# Design review: a minibinder for Listeria SecB

The target is the preprotein translocase subunit SecB from Listeria.

Target sequence: MKLELIAMTVNELNMVRVGYDDTKIGSEYSDVEIVEIDLADEGEGYFELIFKTGAQIDDLLYYSASIQAKIVAHEIDNETFESEITENIDEAAMPLFAKASQLLTNLSAEVSPIPQIVLFSANYDDSQD

Starting binder, 90 residues: SSSSSEEEEERRRNREAKRRIENLVISIAEEIKEEALEAGDARSFRIGAASIMSLNNLVQEATVEAEIDEEEVIEKIREIVERYKEAAAQ

Predicted structure:
């Protein structure tokens, strides 16, 4: 199975400072979902992933983001396609994790005097095992 | 099968190595942040910010790969920290 990223869109990108009005910030989450799976012509498939995340960094800021990717799979077995995506979802989602980390870390430099590192692959791998 | 077991163990080792690197980078970035805040001037913030962004880019590049060379990444982290300390001392 060979994956080709066709498109990646940012559905939500949000960051707010904490500590000026810190009554309610938001929930902590980090989720990858398969939002569509279709079989196409022989040996070809299509699926979409959405990565949704929200968290607070210390008493500094809260962020949330939603990133969606459209992926074409080549050289697939129609009977195992869905299970192969599920088993390899973390590898398929790595571009979404990297994009979110880049955007949120860069954005943190705008809302605080120094950037805050935001990383995602560790949180996802932890929930897997 | 032994092949399946070995593959699963290798994936686990890579996840653990990536986690160790991510935790190390977070810890170093916190130290840089604390030092910049203690210095409190614009130059110290700029140097700290550049170093933290370099650490983040390195981690993103290293963790996207299926396999990770932990020793190589740690050496690159040391190089970034050394450049930070030299700049901060000027």
């Amino acid at each position: 199975m060979k994956l080709e990223l066709i498109a990646m869109t940012v559905n939500e990108l949000n960051m707010v400072r904490v500590g000026y009005d810190d009554t309610k910030i938001g929930s902590e989450y980090s989720d990858v979902e398969i939002v569509e799976i279709d079989l196409a012509d022989e040996g070809e498939g299509y699926f979409e992933l959405i990565f949704k995340t929200g968290a607070q960094i210390d008493d500094l800021l809260y962020y949330s983001a939603s990133i969606q990717a459209k992926i074409v799979a080549h050289e697939i077995d129609n009977e195992t396609f869905e299970s192969e995506i599920t088993e390899n979802i973390d590898e398929a989602a790595m571009p979404l994790f990297a994009k979110a980390s880049q955007l949120l870390t860069n954005l943190s430099a705008e809302v605080s005097p120094i950037p805050q590192i935001v990383l995602f692959s560790a949180n996802y791998d932890d929930s897997q095992d | 099968s032994s092949s399946s077991s070995e593959e699963e163990e290798e994936r686990r080792r890579n996840r653990e190595a990536k986690r160790r690197i991510e935790n190390l980078v977070i810890s170093i970035a916190e130290e840089i942040k604390e030092e910049a805040l203690e210095a409190g001037d614009a130059r110290s913030f700029r140097i700290g910010a550049a170093s933290i962004m370099s650490l983040n880019n390195l981690v993103q590049e290293a963790t996207v790969e299926a396999e990770i060379d932990e020793e190589e990444v740690i050496e690159k982290i040391r190089e970034i920290v050394e450049r930070y300390k030299e700049a901060a001392a000027q």

Every structure and binding outcome here comes from prediction, and none has been measured.

## 1. Position 26

The binder with I to L at position 26, in its first helix, is predicted to outbind the starting design by a wide margin. The start has no reliable binding mode, whereas L26 settles against I117 and L119 in a target loop. Leucine is as large and hydrophobic as isoleucine but branches farther from the backbone, which probably suits both the helix and this nonpolar patch. This variant becomes the working design.

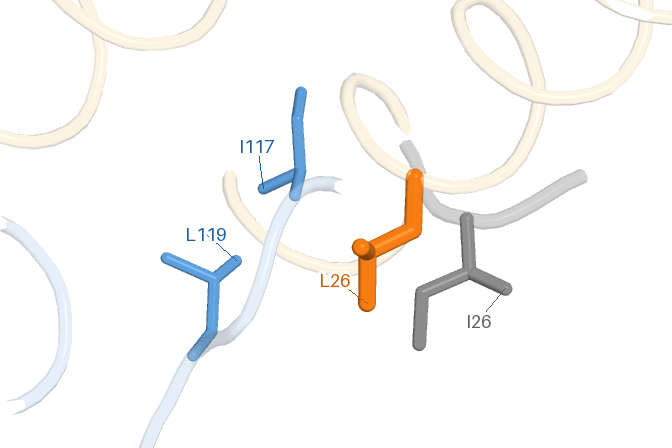
The I to L swap at position 26 beside target I117 and L119, with the old side chain gray, the new one orange and the target's residues blue. These views use one predicted model apiece and draw its polar contacts as dashes; the text goes by what most predictions agree on, which may be fewer bonds.

## 2. Positions 36 and 49

Predicted binding deteriorates sharply after A to Y at position 36, in the first helix, and A to S at position 49, in the second. A36 grazes target I114 and A49 rests on P115, but the variant has no dependable placement. A bulky ring or a hydroxyl could disturb this nonpolar contact, and the pair cannot show which is responsible. Both alanines stay.

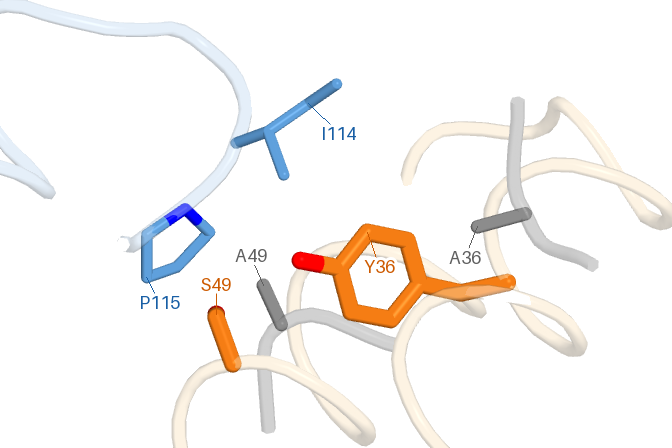
A to Y at position 36 and A to S at position 49, with target I114 and P115.

## 3. Position 59

What V to A at position 59 produces is much weaker predicted binding. From the second helix, V59 only brushes target L119, yet with alanine the model finds no convincing complex. So light a contact hardly explains the loss, although valine may also support the binder's own core. V59 is kept.

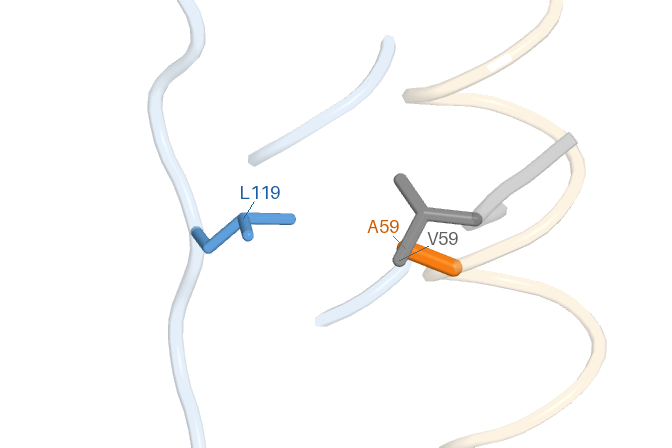
V to A at position 59, next to target L119.

## 4. Position 22

The binder with E to L at position 22 is predicted to fall far short of the working design. E22, in the first helix, lies against target L119, and with leucine the binding mode becomes uncertain. A hydrophobic neighbor evidently does not guarantee that a hydrophobic swap helps. Glutamate may fit because it combines a nonpolar stem with a polar tip, and it stays.

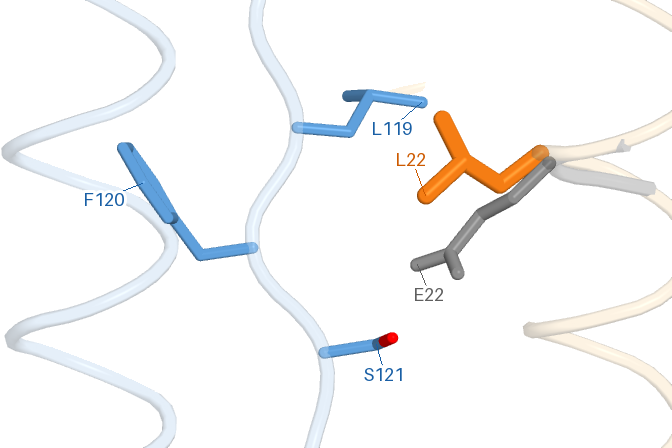
E to L at position 22, overlaid on the earlier design's pose, with target L119, F120 and S121.

## 5. Position 49

Modelled binding deteriorates greatly after A to M at position 49. Alanine's methyl group sits directly against target P115, while the methionine variant cannot be placed with confidence. Both side chains are nonpolar, so lack of room is the likelier problem. The swap is dropped.

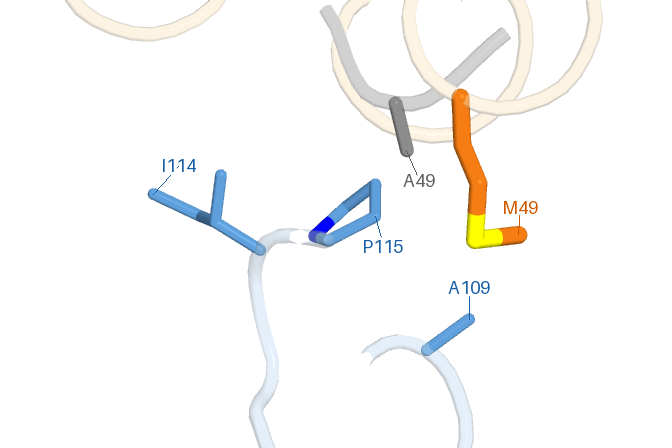
A to M at position 49, with target A109, I114 and P115.

## 6. Positions 49 and 55

Pairing A to S at position 49 with L to V at position 55 produces weaker predicted binding. S49 still meets target P115, but the shorter V55, in the second helix, loses leucine's light touch on I117. Elsewhere, binder Q60 moves against target A98, S101 and Q102, while binder M53 leaves T105.

Neither swap can be blamed alone, and neither is kept. Because the complex survives with serine here, Y36 looks the likelier cause of the larger loss in variant 2.

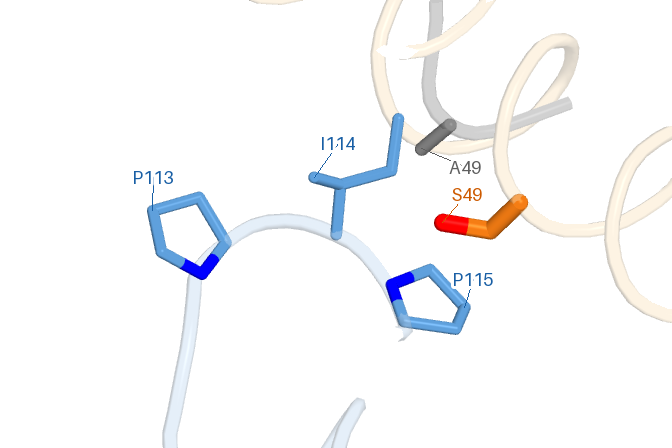
A to S at position 49, with target P113, I114 and P115.

## 7. Positions 26 and 55

The binder with L to M at position 26 and L to I at position 55 is predicted to underperform the working design badly. L26 covers target I117 and L119, and L55 skims I117, but the variant has no clear docking position. Both swaps preserve hydrophobicity, which suggests that shape matters at one or both sites. The leucines stay.

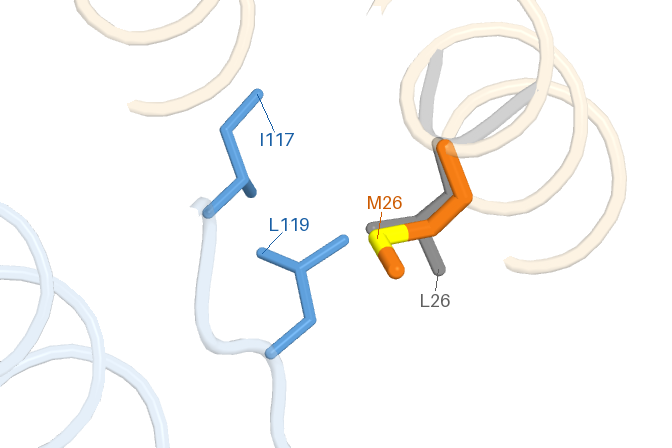
L to M at position 26, overlaid on the earlier design's pose, with target I117 and L119.

## 8. Positions 26 and 48

Computed binding deteriorates steeply after L to A at position 26 and G to Q at position 48. No reliable complex remains. Alanine removes most of the side chain that covers target I117 and L119, and glutamine adds bulk where G48, in the second helix, just reaches I114. A gap or crowding could each account for the result, and both swaps are discarded.

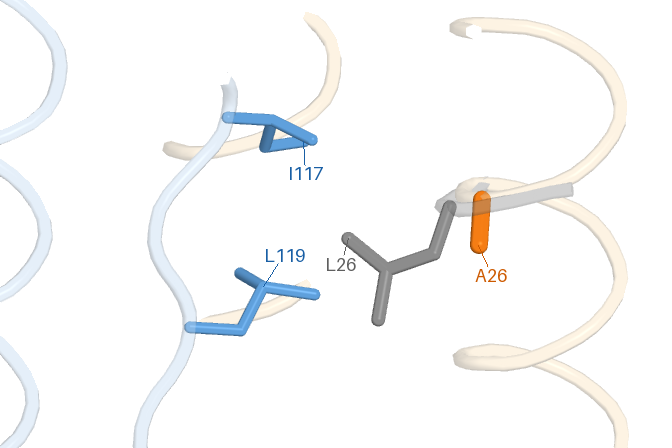
L to A at position 26, with target I117 and L119.

## 9. Position 22

What E to S at position 22 produces is far weaker predicted binding. Serine makes only glancing contact with target L119 and S121, where glutamate lies firmly on L119. The binder shifts, bringing its F45 onto target I114 and taking its R15 away from Y124. Serine is polar but seems too short to do glutamate's job, so E22 stays.

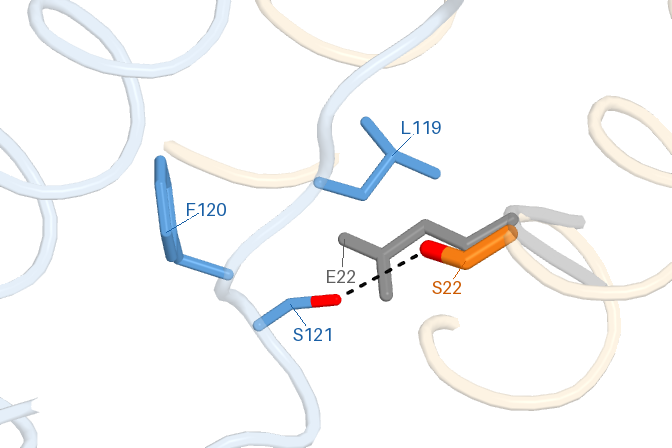
E to S at position 22, with target L119, F120 and S121.

## 10. Positions 33 and 60

The binder with K to R at position 33 and Q to I at position 60 is predicted to outbind the working design. In the first helix, R33 keeps lysine's contact with target I114 and its hydrogen bond to Q116. It also lies along Q116, though the salt bridge to target D58 is lost. In the second helix, I60 settles on target A98, replacing glutamine's faint contacts with A98, S101, Q102, V118 and L119.

Binder L37 also gains contact with I114, binder V64 meets M94, and binder N56 hydrogen-bonds to T105. Closer packing plausibly outweighs the lost charge pair, but neither swap can take sole credit. Both enter the working design.

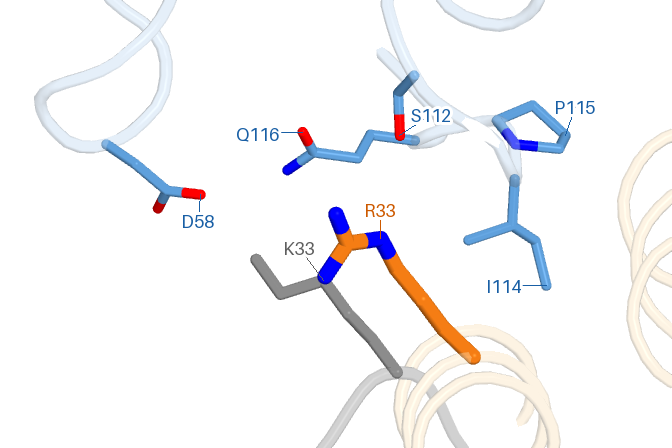
K to R at position 33, with target D58, S112, I114, P115 and Q116.

## 11. Positions 25 and 32

Predicted binding deteriorates heavily after V to A at position 25 and I to M at position 32, both in the first helix. A25 brushes target I117 much as valine does, while M32 loses isoleucine's marginal contact with I114. These small differences do not explain so large a drop, and the branched residues may instead help brace the binder. Both swaps are dropped.

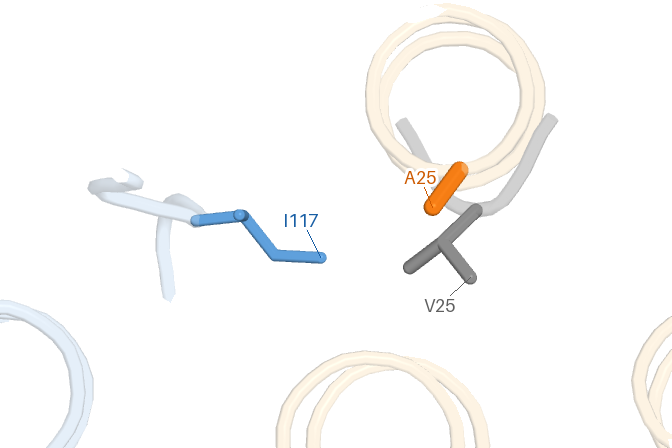
V to A at position 25, beside target I117.

## 12. Position 22

E to N at position 22 produces much weaker modelled binding. In the current working design, E22 both lies on target L119 and hydrogen-bonds to S121, whereas the asparagine variant has no trustworthy pose. Leucine, serine and asparagine are all shorter than glutamate and uncharged, so reach, charge or both may be required. E22 is retained.

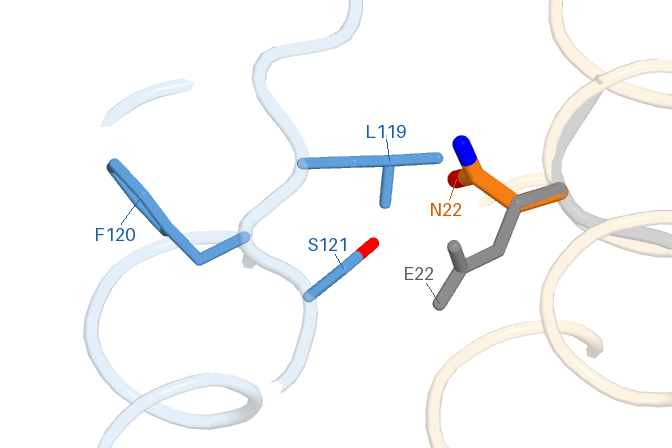
E to N at position 22, overlaid on the earlier design's pose, with target L119, F120 and S121.

## 13. Position 37

The binder with L to F at position 37 is predicted to roughly match the working design. From the first helix, leucine contacts target I114, and the larger ring reaches P113 as well. The site appears to have room for a bigger hydrophobic group without rewarding it. L37 stays.

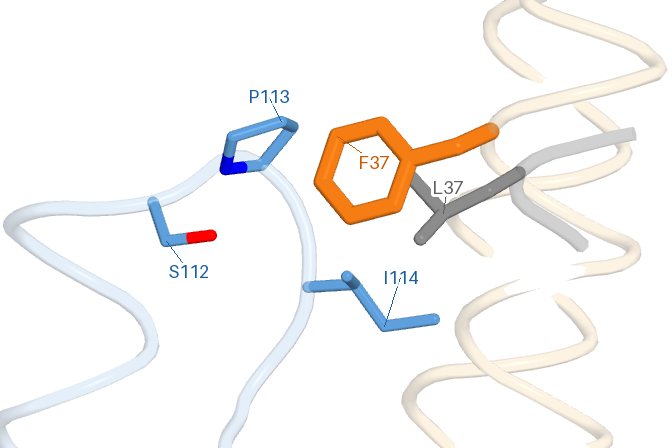
L to F at position 37, with target S112, P113 and I114.

## 14. Positions 18 and 65

Predicted binding improves after K to L at position 18, in the first helix, and E to S at position 65, in a loop. K18 has no lasting contact with the target, while L18 just reaches M94. Neither E65 nor S65 engages the target steadily. Binder T63 comes to rest on target M94 and A98, as binder I60 leaves A98 and binder V64 leaves M94.

A nonpolar residue near M94 and a reseating against the target helix could both help, but the swaps are not separated. Both join the working design.

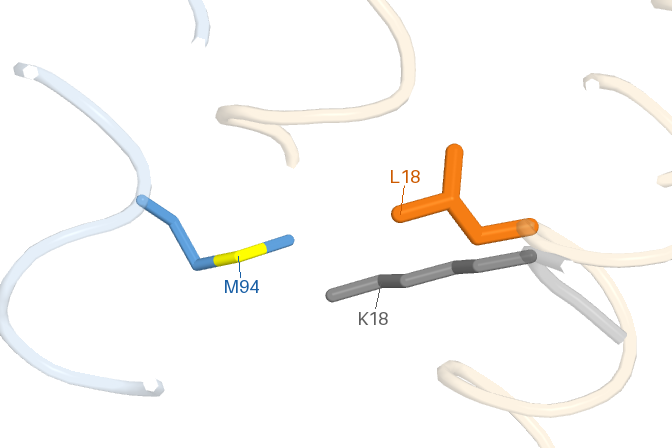
K to L at position 18, near target M94.

## 15. Position 15

What R to Y at position 15 produces is essentially unaltered predicted binding. R15, in the first helix, forms a salt bridge with target E91 and lies against Y124. Tyrosine gives up the bridge but keeps Y124, contacts A122 and hydrogen-bonds to its backbone. Binder R12 also meets Y124, and binder V64 meets P95. The gains seem to balance the loss, and R15 stays.

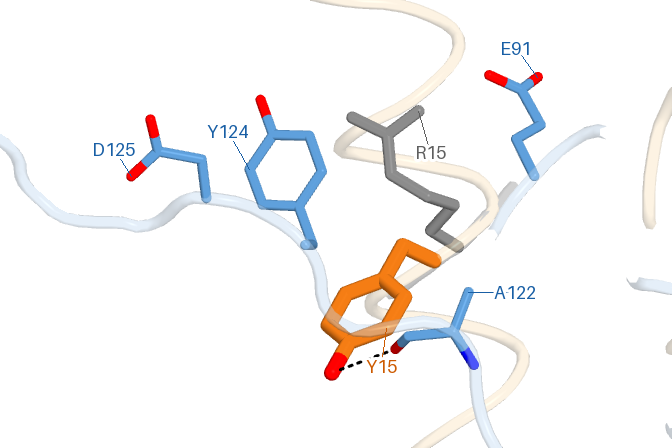
R to Y at position 15, with target E91, A122, Y124 and D125.

## 16. Position 59

The binder with V to M at position 59 is predicted to underperform the working design. Methionine makes fuller contact with target L119 than valine does, so the contacts do not account for the decline. Since alanine also loses here, valine's compact, branched shape may be what fits. It is kept.

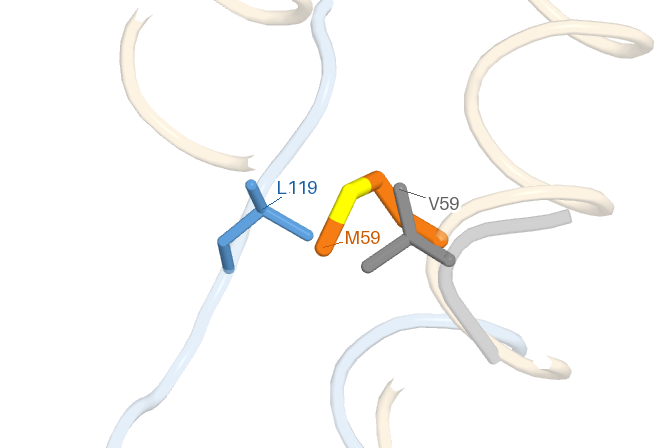
V to M at position 59, next to target L119.

## 17. Position 10

Computed binding remains comparable after E to R at position 10. Neither side chain makes steady contact with the target from this early part of the first helix, which probably explains why reversing the charge matters so little. The working design keeps E10.

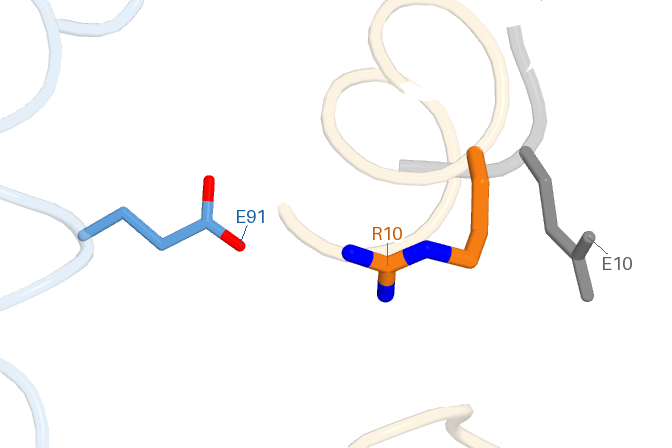
E to R at position 10, shown with target E91.

## 18. Positions 19 and 37

Combining R to M at position 19 with L to E at position 37 produces weaker predicted binding. R19, in the first helix, grazes target Y124, and L37 rests on I114. Neither replacement holds a contact. A carboxylate is a poor partner for isoleucine, making E37 a reasonable suspect, but M19 may contribute. Neither is carried forward.

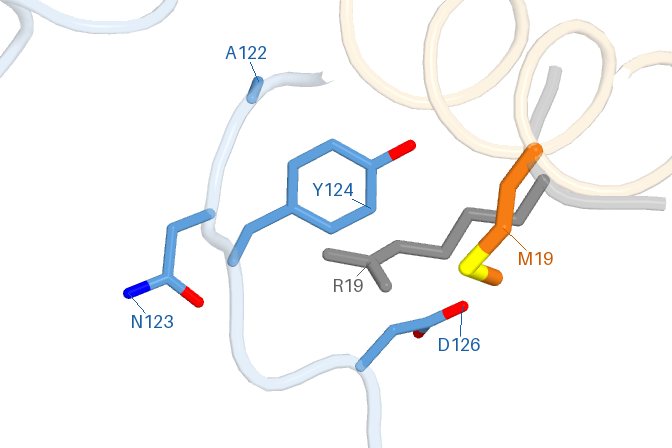
R to M at position 19, with target A122, N123, Y124 and D126.

## The resulting design

Variant 14 is the best overall, carrying L18, L26, R33, I60 and S65. It is predicted to bind far better than the start, with a confidently modelled interface.

Final sequence: SSSSSEEEEERRRNREALRRIENLVLSIAEEIREEALEAGDARSFRIGAASIMSLNNLVIEATVSAEIDEEEVIEKIREIVERYKEAAAQ

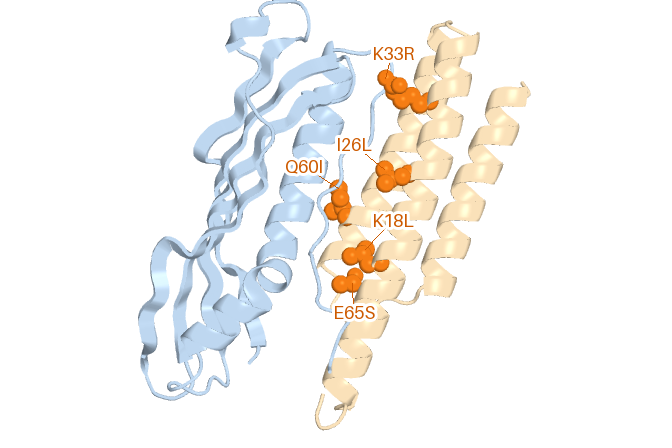
The whole final complex, with the target pale blue, the binder pale orange and the side chains that differ from the start as orange spheres.

## What this target wants

The predictions favor close nonpolar packing along the target loop from P113 to L119. Binder L26 covers I117 and L119, and leucine is strongly preferred to isoleucine there. Binder A29 meets I117, F45 meets P113, A49 meets P115, and I52 spans I114, P115 and I117. R33 lies along I114 and Q116, while position 37 accepts leucine or phenylalanine beside I114.

Against the target's helical surface, the model places binder M53 on T105 and nearby P115, I60 on Q102, and T63 on M94 and A98. Binder N56 hydrogen-bonds to S101 and contacts T105 and I117. The predictions strongly favor glutamate at binder position 22, reaching across L119 to S121. Position 15 can use either arginine, paired with E91, or tyrosine, and both contact Y124.

The predictions argue against shortening or neutralizing E22, putting a large side chain at position 49, and replacing V59 with alanine or methionine. Bulk at 36 or 48, an acid at 37, and changes at 25, 32 or 55 also warrant caution, though these appear only in paired swaps. Extra contact alone does not reliably improve predicted binding, and residues that scarcely reach the target can still matter.